# Fitting a nanobody to an acidic and aromatic surface on a DUF5615 protein

## The target and its site

The target was a DUF5615 domain-containing protein from a Nitrososphaerota archaeon; DUF marks a domain of unknown function. The sequence used may be one domain of a longer protein.

Target sequence: MVRDALIDEDIRGWFINDNRAHLEAYGATYTAGKNGDLPWLDSDDKIATFCKENNCDLFTSDKKSYTNYFDAKIQTIQITKYAFWRDGKRPIFMIRIIS

The binder was a nanobody, a single antibody domain that makes contact mainly through three loops, CDR1, CDR2 and CDR3. Residues are numbered sequentially along each chain.

Starting nanobody: QVQLQESGGGLVQAGGSLRLSCAASAAISSFVIMGWYRQAPGKERAAAAAALRKGKTLAADSVKGRFTISRDNAKNTVYLQMNSLKPEDTAVYYCAARSGFSGRYNYWGQGTQVTVSS

Predicted starting complex, target first:
Amino acid sequence: MVRDALIDEDIRGWFINDNRAHLEAYGATYTAGKNGDLPWLDSDDKIATFCKENNCDLFTSDKKSYTNYFDAKIQTIQITKYAFWRDGKRPIFMIRIIS
Amino acid sequence: QVQLQESGGGLVQAGGSLRLSCAASAAISSFVIMGWYRQAPGKERAAAAAALRKGKTLAADSVKGRFTISRDNAKNTVYLQMNSLKPEDTAVYYCAARSGFSGRYNYWGQGTQVTVSS
């Protein structure tokens, strides 16, 4: 079963410019936020709801913001460290609903 | 290259309906997402509705319940059915599509004017 992916706005550039290989296993990839494919997904709860409804893996630098919204068992995988301008280095996580 | 061409725009009275069409020069089943954007006078271009490849659709709150996006893969065409039109829906409407893994729409139409008179 081929899954889709949703990329949080803050890390969109990392994937699209330099790191597309992480997305090759997905059927479709979407980007959240005002300048992405899905600008309506502009809050953590909307992003989590979209991922639940569409069986999407979520790529984000802020896994804590999503832990409470999924209301499901999840797998979290850190895929890299990522420099973030205001906060220093932040990791990038993939979050997958497993139940 | 893939070309998108809008049609169906025009002048309509408030409360009326209009159906926009967006014909693609290639199979739309290959697009990850197709959507409609609009730009009102003096405003930034904004997303109105989108259709995902697997059939899910999304729409802006301002048009939800009034606008319906649909795909016809056999005709390589995406439609925007606009009902209960209001003067604030007056804008140039653009069809947009994306293939591949980019995080932005690759293909844009030239736009079609919709004018809703009170």

Structures and outcomes alike were computed, not measured: each ranking reflects how favorably a structure prediction model judged the variant's interface with the target.

The starting nanobody sat over target loops containing D4, A28 to T31 and D37 to W40, and over helix residues such as L23, E24, F50 and N54. This surface mixed acidic side chains with aromatic ones, notably Y30, W40 and F50. In the binder, CDR1 residues V32 and I33 lay against Y30, CDR2 residue L52 packed on Y30 and F50, and A47, A50 and L58 met W40. K54 paired with D4, and R98 in CDR3 paired with D37.

## The CDR2 edge and the CDR3 tip

The first mutant carried K56A and F101K. In CDR2, K56 had formed a salt bridge with target E53 and packed on N54; in CDR3, F101 had packed on L23, E24 and T29. The mutant ranked better and became the parent. A56 made only slight contact with N54, while K101 lay against R20, another positive residue. Elsewhere, A48 gained a backbone H-bond to W40, L58 reached L41, and D61 formed a salt bridge with K46. These gains may have offset the lost contacts, but the two substitutions were not separated.

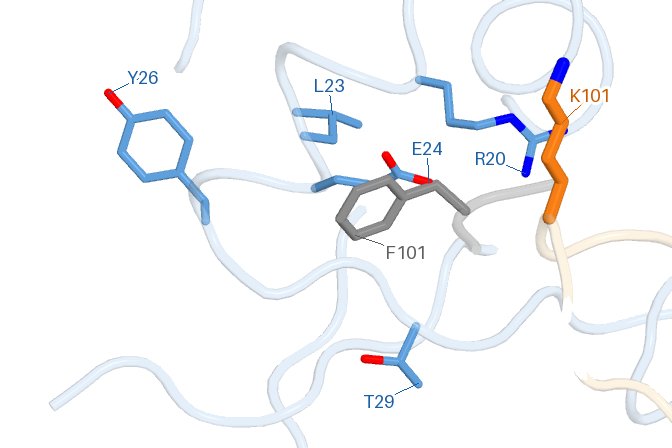
Close-up of F101K with target residues R20, L23, E24, Y26 and T29; the old side chain is gray, the new one orange and the target's residues blue. Each close-up shows one of several predicted models, with close polar atoms joined by dashes; the text follows the consensus of the predictions, so the two can differ.

The next mutant combined A50P, L52D, G103A and Y105F. In the parent, A50 packed on W40, L52 on Y30 and F50, and G103 made a backbone H-bond to D37. Y105 packed on D37 and its side chain bonded to that residue's backbone. The mutant ranked far worse, and the model gave no reliable placement from which to read new contacts. One plausible cause was L52D, which put a negative charge where a greasy side chain had met two aromatic rings. The parent stayed.

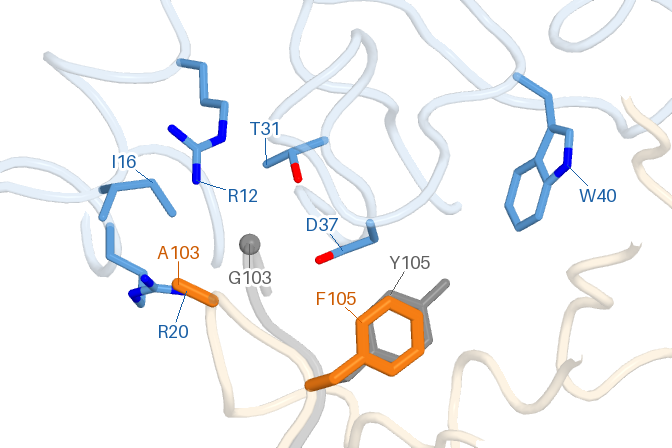
Close-up of G103A and Y105F, laid onto the earlier design's pose, with target residues R12, I16, R20, T31, D37 and W40.

V32E and A56K came next. V32 had packed on Y30, and A56 had only grazed N54. Predicted affinity decreased, so neither substitution was kept. Yet the contacts looked richer: E32 packed on A28 and Y30 and hydrogen-bonded to Y30, K56 regained the salt bridge with E53, and K101 bonded to the backbones of E24 and Y26. K54 no longer packed on D4, but that small loss hardly explains the result.

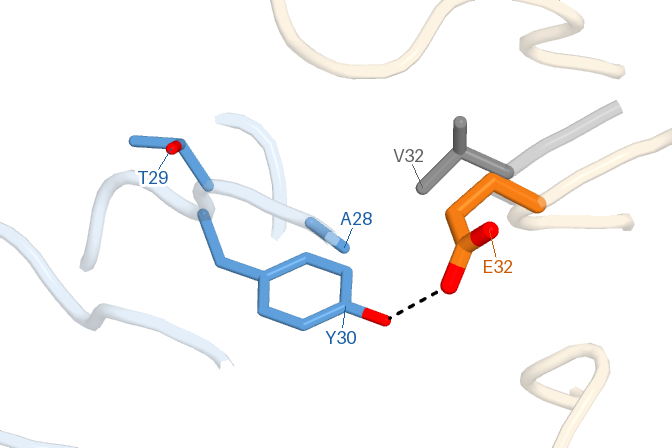
Close-up of V32E with target residues A28, T29 and Y30.

## CDR1 and CDR2 around Y30 and F50

The following mutant held L52A and A59T. L52 packed on Y30 and F50, whereas A59 had little more than a glancing contact with W40. The pair ranked far worse, with no dependable pose, and the parent was retained. Alanine is much smaller than leucine, so lost packing beside Y30 and F50 probably contributed.

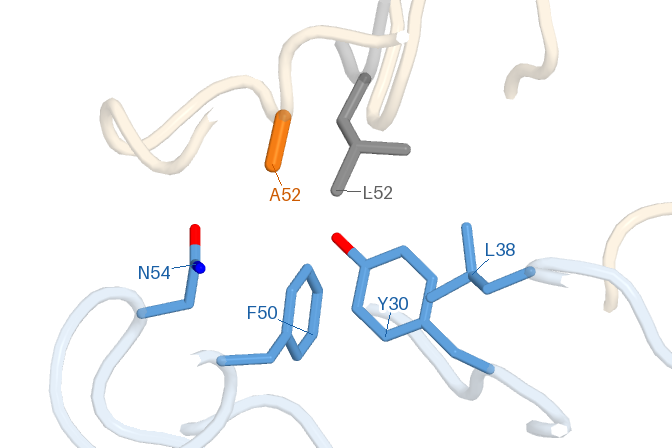
Close-up of L52A with target residues Y30, L38, F50 and N54.

Four substitutions then arrived together: V32N, I33F, L52K and K54S. V32 packed on Y30, I33 on Y30 and D37, and L52 on Y30 and F50, while K54 packed on D4 and formed a salt bridge with it. Predicted affinity decreased sharply, and the binding pose could not be trusted. K54S removed the positive charge facing D4, a likely cost, though the other three changes could have mattered as much. The parent was unchanged.

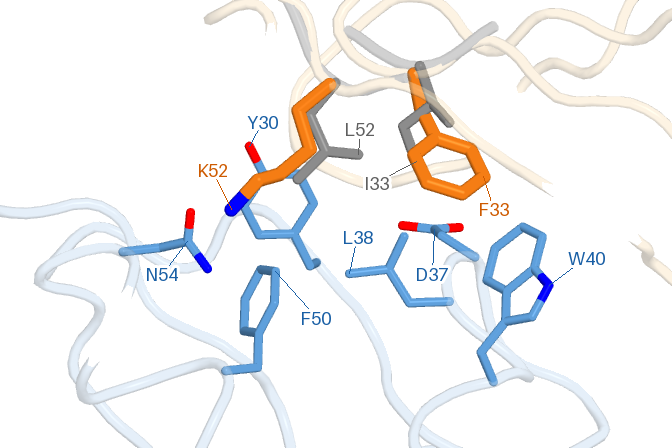
Close-up of I33F and L52K, laid onto the earlier design's pose, with target residues Y30, D37, L38, W40, F50 and N54.

In the next mutant, V32F altered the contact with Y30 and A50V the contact with W40. It ranked worse and was set aside. F32 packed on T29 instead of Y30, while V50 still packed on W40. R53 gained a salt bridge with D4, but the A48 backbone H-bond to W40, the D61 salt bridge with K46 and the Y105 bond to the backbone of D37 all disappeared. The added bulk may have disturbed these neighbors.

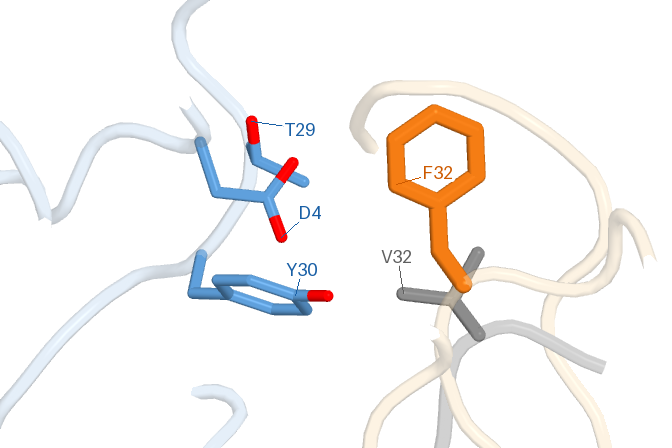
Close-up of V32F with target residues D4, T29 and Y30.

L52F and G103P were tried together. L52 packed on Y30 and F50, and G103 made its backbone H-bond to D37. The mutant ranked far worse, leaving the parent in place. F52 actually touched more, packing on Y30, L38 and F50. P103 packed on F15 but lost the bond to D37, and Y105 and I33 also lost contacts there. Proline's rigid backbone was a plausible reason, though L52F was not tested alone.

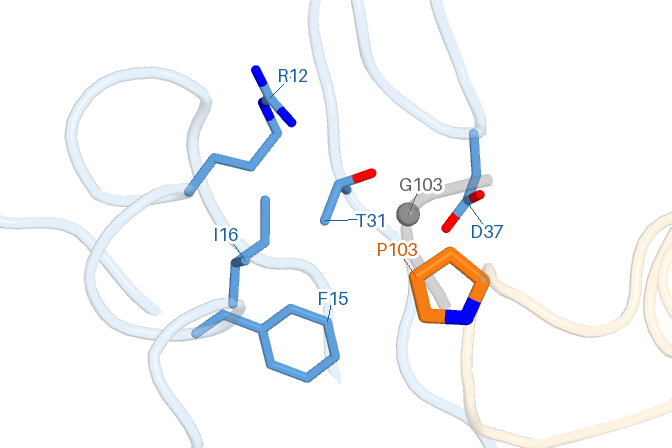
Close-up of G103P with target residues R12, F15, I16, T31 and D37.

## CDR3 near R20 and D37, and CDR2 near W40

Another mutant joined I33F, A56H, K101W and Y105N. I33 packed on Y30 and D37, A56 grazed N54, K101 packed on R20, and Y105 both packed on D37 and bonded to its backbone. Predicted affinity decreased by a large margin, and the parent remained. W101 packed on R20 and L23, and H56 on F50 and N54, but F33 had only faint contact with its old partners and N105 held nothing steadily. The shorter, non-aromatic asparagine probably could not replace tyrosine at D37.

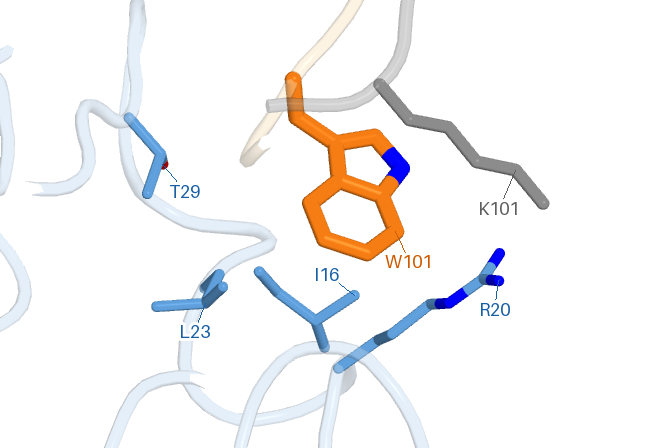
Close-up of K101W with target residues I16, R20, L23 and T29.

A50D and S102L followed. A50 packed on W40; S102 bonded to R20 through both its backbone and its side chain. The mutant ranked far worse and was dropped. D50 gained an H-bond to W40 while still packing on it, and L102 packed on I16, R20 and T29. Around them, A47 lost P39, A48 lost its backbone H-bond to W40, and L58 lost L41. Leucine's inability to make a side-chain H-bond to R20 may have added to the cost.

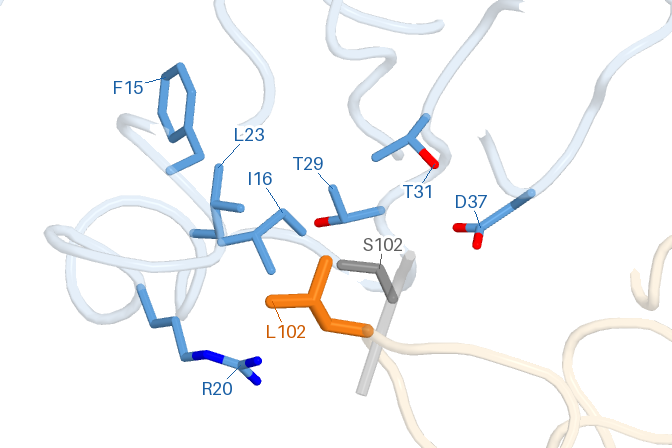
Close-up of S102L with target residues F15, I16, R20, L23, T29, T31 and D37.

The next mutant contained V32E, M34V, K101F and N106D. V32 packed on Y30 and K101 on R20, while M34 and N106 had no steady contact with the target. This mutant ranked better and became the new parent. The binder shifted, and F101 now packed on I7, I16, R20, L23, E24, A28, T29 and T31; its backbone also bonded to R20, T29 and D37. E32 packed on T29 and Y30 and hydrogen-bonded to Y30, despite lying near D4, which carries the same charge. L52 and L58 both reached L38, and R53 paired with D4, while R98 and Y105 lost their polar contacts with T29 and D37. A large aromatic side chain among I7, I16 and L23 probably helped, but the four substitutions were not separated.

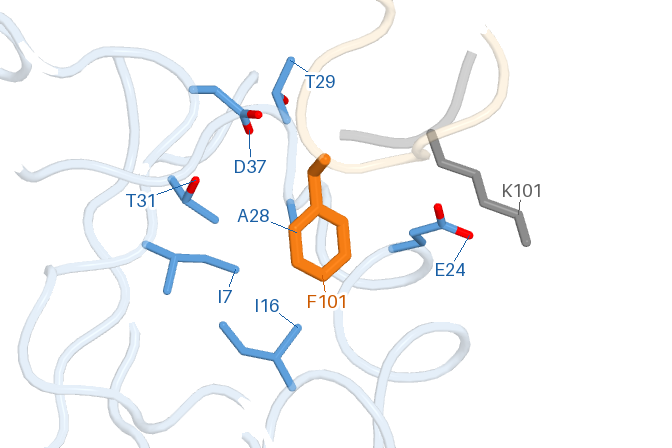
Close-up of K101F, with the old binder laid onto the new pose, and target residues I7, I16, E24, A28, T29, T31 and D37.

## The F101 contact and its CDR2 neighbors

I33H and F101Y were tested in this new parent. I33 packed on Y30 and L38, and F101 held its broad contact from I7 to T31. The result ranked far worse, without a credible pose, and the parent stood. Both changes added polarity to side chains that had been packing through greasy surfaces, a plausible but unseparated cause.

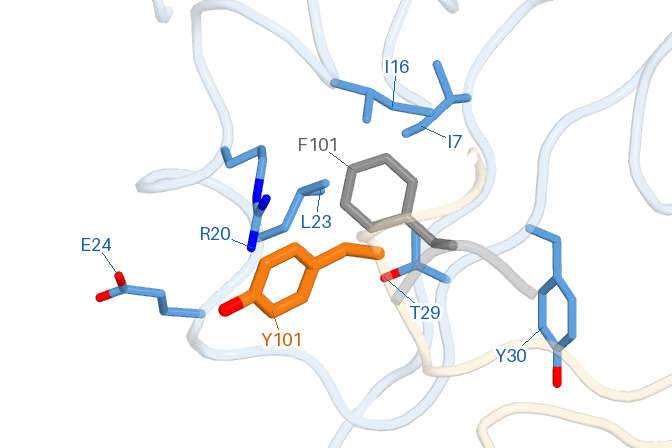
Close-up of F101Y with target residues I7, I16, R20, L23, E24, T29 and Y30.

L52I and G100M formed the next mutant. L52 packed on Y30, L38 and F50, and G100 only skimmed T29 and D37. Predicted affinity decreased strongly, so the parent was kept. I52 held Y30 and F50 but lost L38, and M100 found no stable contact. R98 and Y105 recovered their bonds at T29 and D37, while R53 lost D4 and E32 lost T29. Isoleucine's different branching may have spoiled the fit by L38, though the much larger residue at 100 could also be responsible.

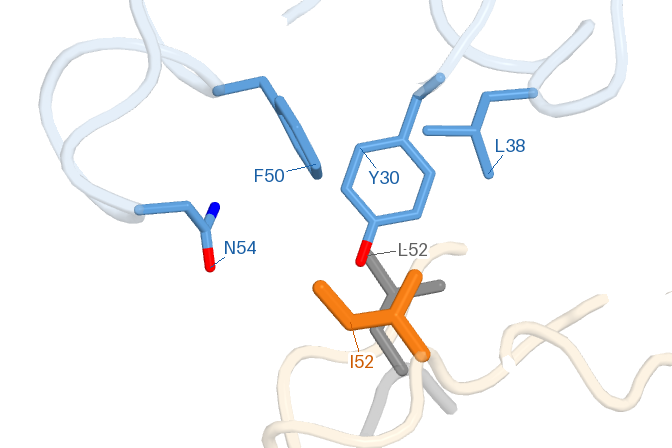
Close-up of L52I with target residues Y30, L38, F50 and N54.

A50Y and L58F then enlarged two CDR2 side chains. A50 packed on W40, and L58 on L38, W40, L41 and F50. The mutant ranked far worse and was not carried forward. Y50 packed on W40 and bonded to the backbone of D37, but F58 kept only W40. The pose moved, and E32 lost its contacts with T29 and Y30. The extra bulk probably forced that adjustment.

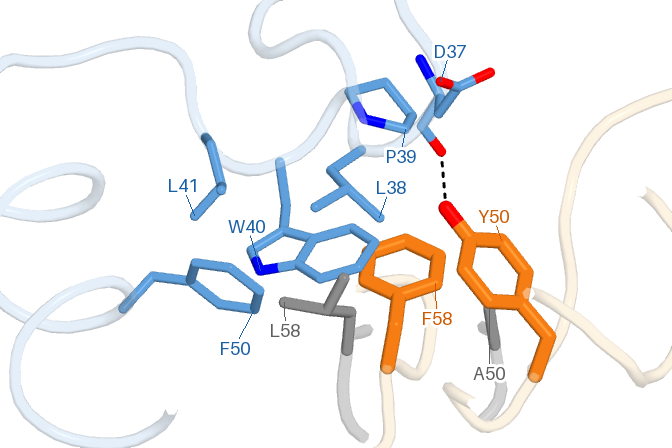
Close-up of L58F and A50Y with target residues D37, L38, P39, W40, L41 and F50.

E32Y, L58I, G100N and F101I came as a group. E32 touched T29 and Y30, L58 packed on L38, W40, L41 and F50, G100 brushed T29 and D37, and F101 made its wide contact. Again predicted affinity decreased greatly, and the parent was unchanged. I101 retained only faint contact with I16, R20 and T29, and I58 lost L38 and F50. Y32 packed on A28 and made a backbone H-bond to Y30. Isoleucine's smaller, non-aromatic side chain was a likely weakness at 101.

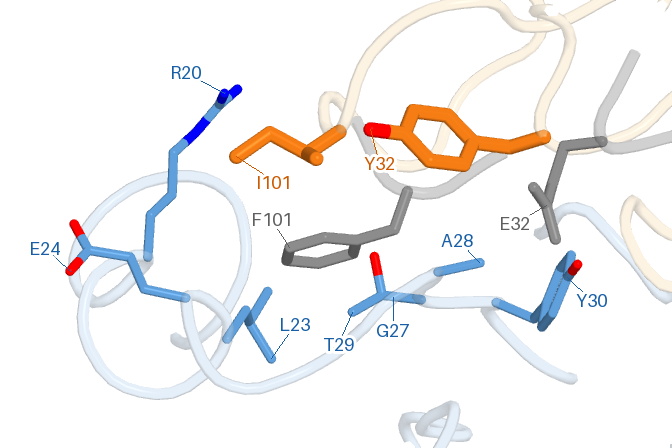
Close-up of F101I and E32Y with target residues R20, L23, E24, G27, A28, T29 and Y30.

The next pair was F101P and S102R. F101 had its broad packing and backbone bonds, and S102 lay only lightly against R20 and E24. The mutant ranked worse, so the parent was retained. P101 kept packing on A28 and a backbone bond with T29 but lost the rest. R102 bonded to the backbones of L23 and Y26, which evidently did not make up the difference. Loss of the aromatic ring was the simplest explanation.

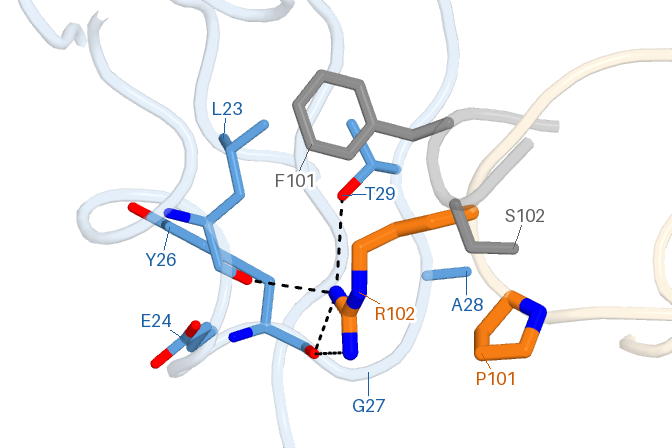
Close-up of F101P and S102R, with the old binder laid onto the new pose, and target residues L23, E24, Y26, G27, A28 and T29.

F101P appeared again, now with E32D. In the parent, E32 packed on T29 and Y30 and bonded to Y30, alongside F101's extensive contact. This combination ranked far worse and was rejected. P101 merely grazed R20, and D32 packed on A28 without the bond to Y30. Aspartate carries the same charge as glutamate but is shorter, which may explain that missing bond.

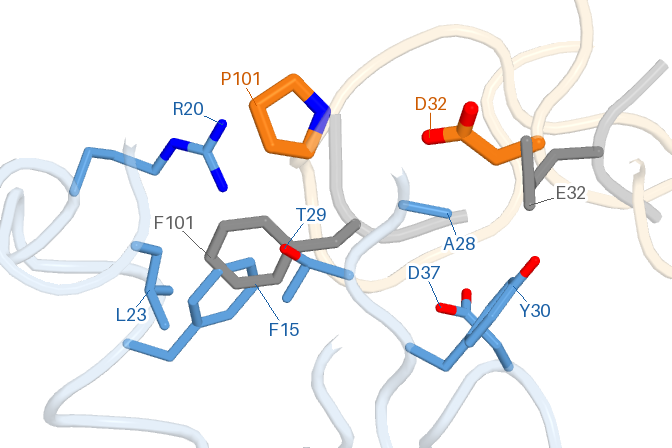
Close-up of F101P and E32D with target residues F15, R20, L23, A28, T29, Y30 and D37.

F101G and S102R followed, replacing the broad F101 contact and the light S102 one. The mutant ranked worse, and the parent held its place. Neither G101 nor R102 kept a steady contact. R98 and Y105 regained bonds at T29 and D37, but L52 lost L38 and R53 lost D4. Glycine has no side chain to fill the space of phenylalanine, a probable cause.

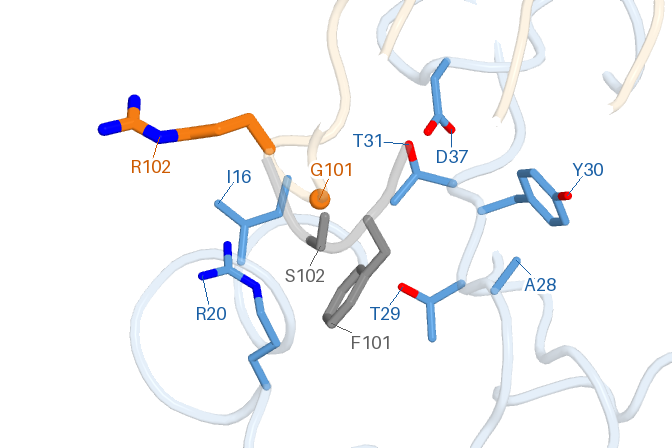
Close-up of F101G and S102R with target residues I16, R20, A28, T29, Y30, T31 and D37.

The last mutant brought L52N, S99T, G100N and F101L. L52 packed on Y30, L38 and F50, F101 made its broad contact, and S99 and G100 only skimmed the T29 region. It ranked far worse, with no trustworthy pose, and the parent was kept. Polar asparagine was a poor match for the greasy surroundings of L52, and leucine lacked F101's aromatic ring; either could have contributed.

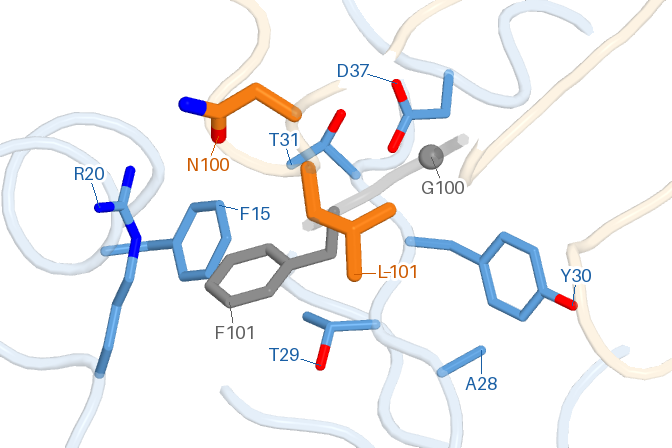
Close-up of F101L and G100N with target residues F15, R20, A28, T29, Y30, T31 and D37.

## The complete interface

The overall best design was therefore the parent that contained E32, V34, F101 and D106, along with the earlier A56. Against the starting nanobody it differed by V32E, M34V, K56A and N106D, since position 101 had returned to phenylalanine. It ranked far better than the start, with a confidently predicted interface.

Final nanobody: QVQLQESGGGLVQAGGSLRLSCAASAAISSFEIVGWYRQAPGKERAAAAAALRKGATLAADSVKGRFTISRDNAKNTVYLQMNSLKPEDTAVYYCAARSGFSGRYDYWGQGTQVTVSS

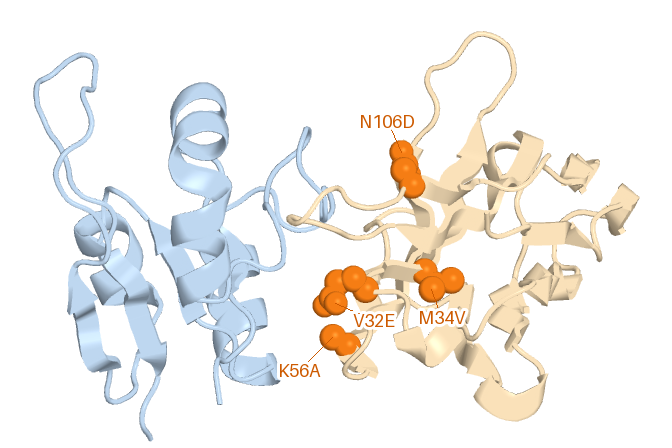
The whole final complex, with the target pale blue, the binder pale orange and the side chains that differ from the start shown as orange spheres.

## What this target wants from a binder

The predictions favored a large aromatic side chain at 101, set among I7, I16, R20, L23 and T29. In the final parent, tyrosine, isoleucine, proline, glycine and leucine there all ranked worse, though always alongside another substitution. Lysine had been acceptable in the earlier pose, so the preference depended on how the binder sat.

At 52, they favored leucine against Y30, L38 and F50. Mutants with alanine, aspartate, lysine, phenylalanine, isoleucine or asparagine all ranked far worse, again never alone. Leucine at 58 and isoleucine at 33 also looked worth keeping, and a small alanine at 50 suited W40 better than the combinations that replaced it.

Glutamate at 32 could bond to Y30, but its value depended on context: it appeared in one mutant that ranked worse and one that ranked better. Positive charge at 53 and 54 matched D4, although only K54 was ever replaced, among other changes. Alanine at 56 accompanied a better ranking despite giving up a salt bridge. V34 and D106 touched nothing steadily, so their contributions remain unresolved.

The predictions advised against polar or charged replacements at 52, added bulk at 50, and proline at 103. They also warned against counting contacts: several mutants gained bonds, including R98's with D37, and still ranked worse.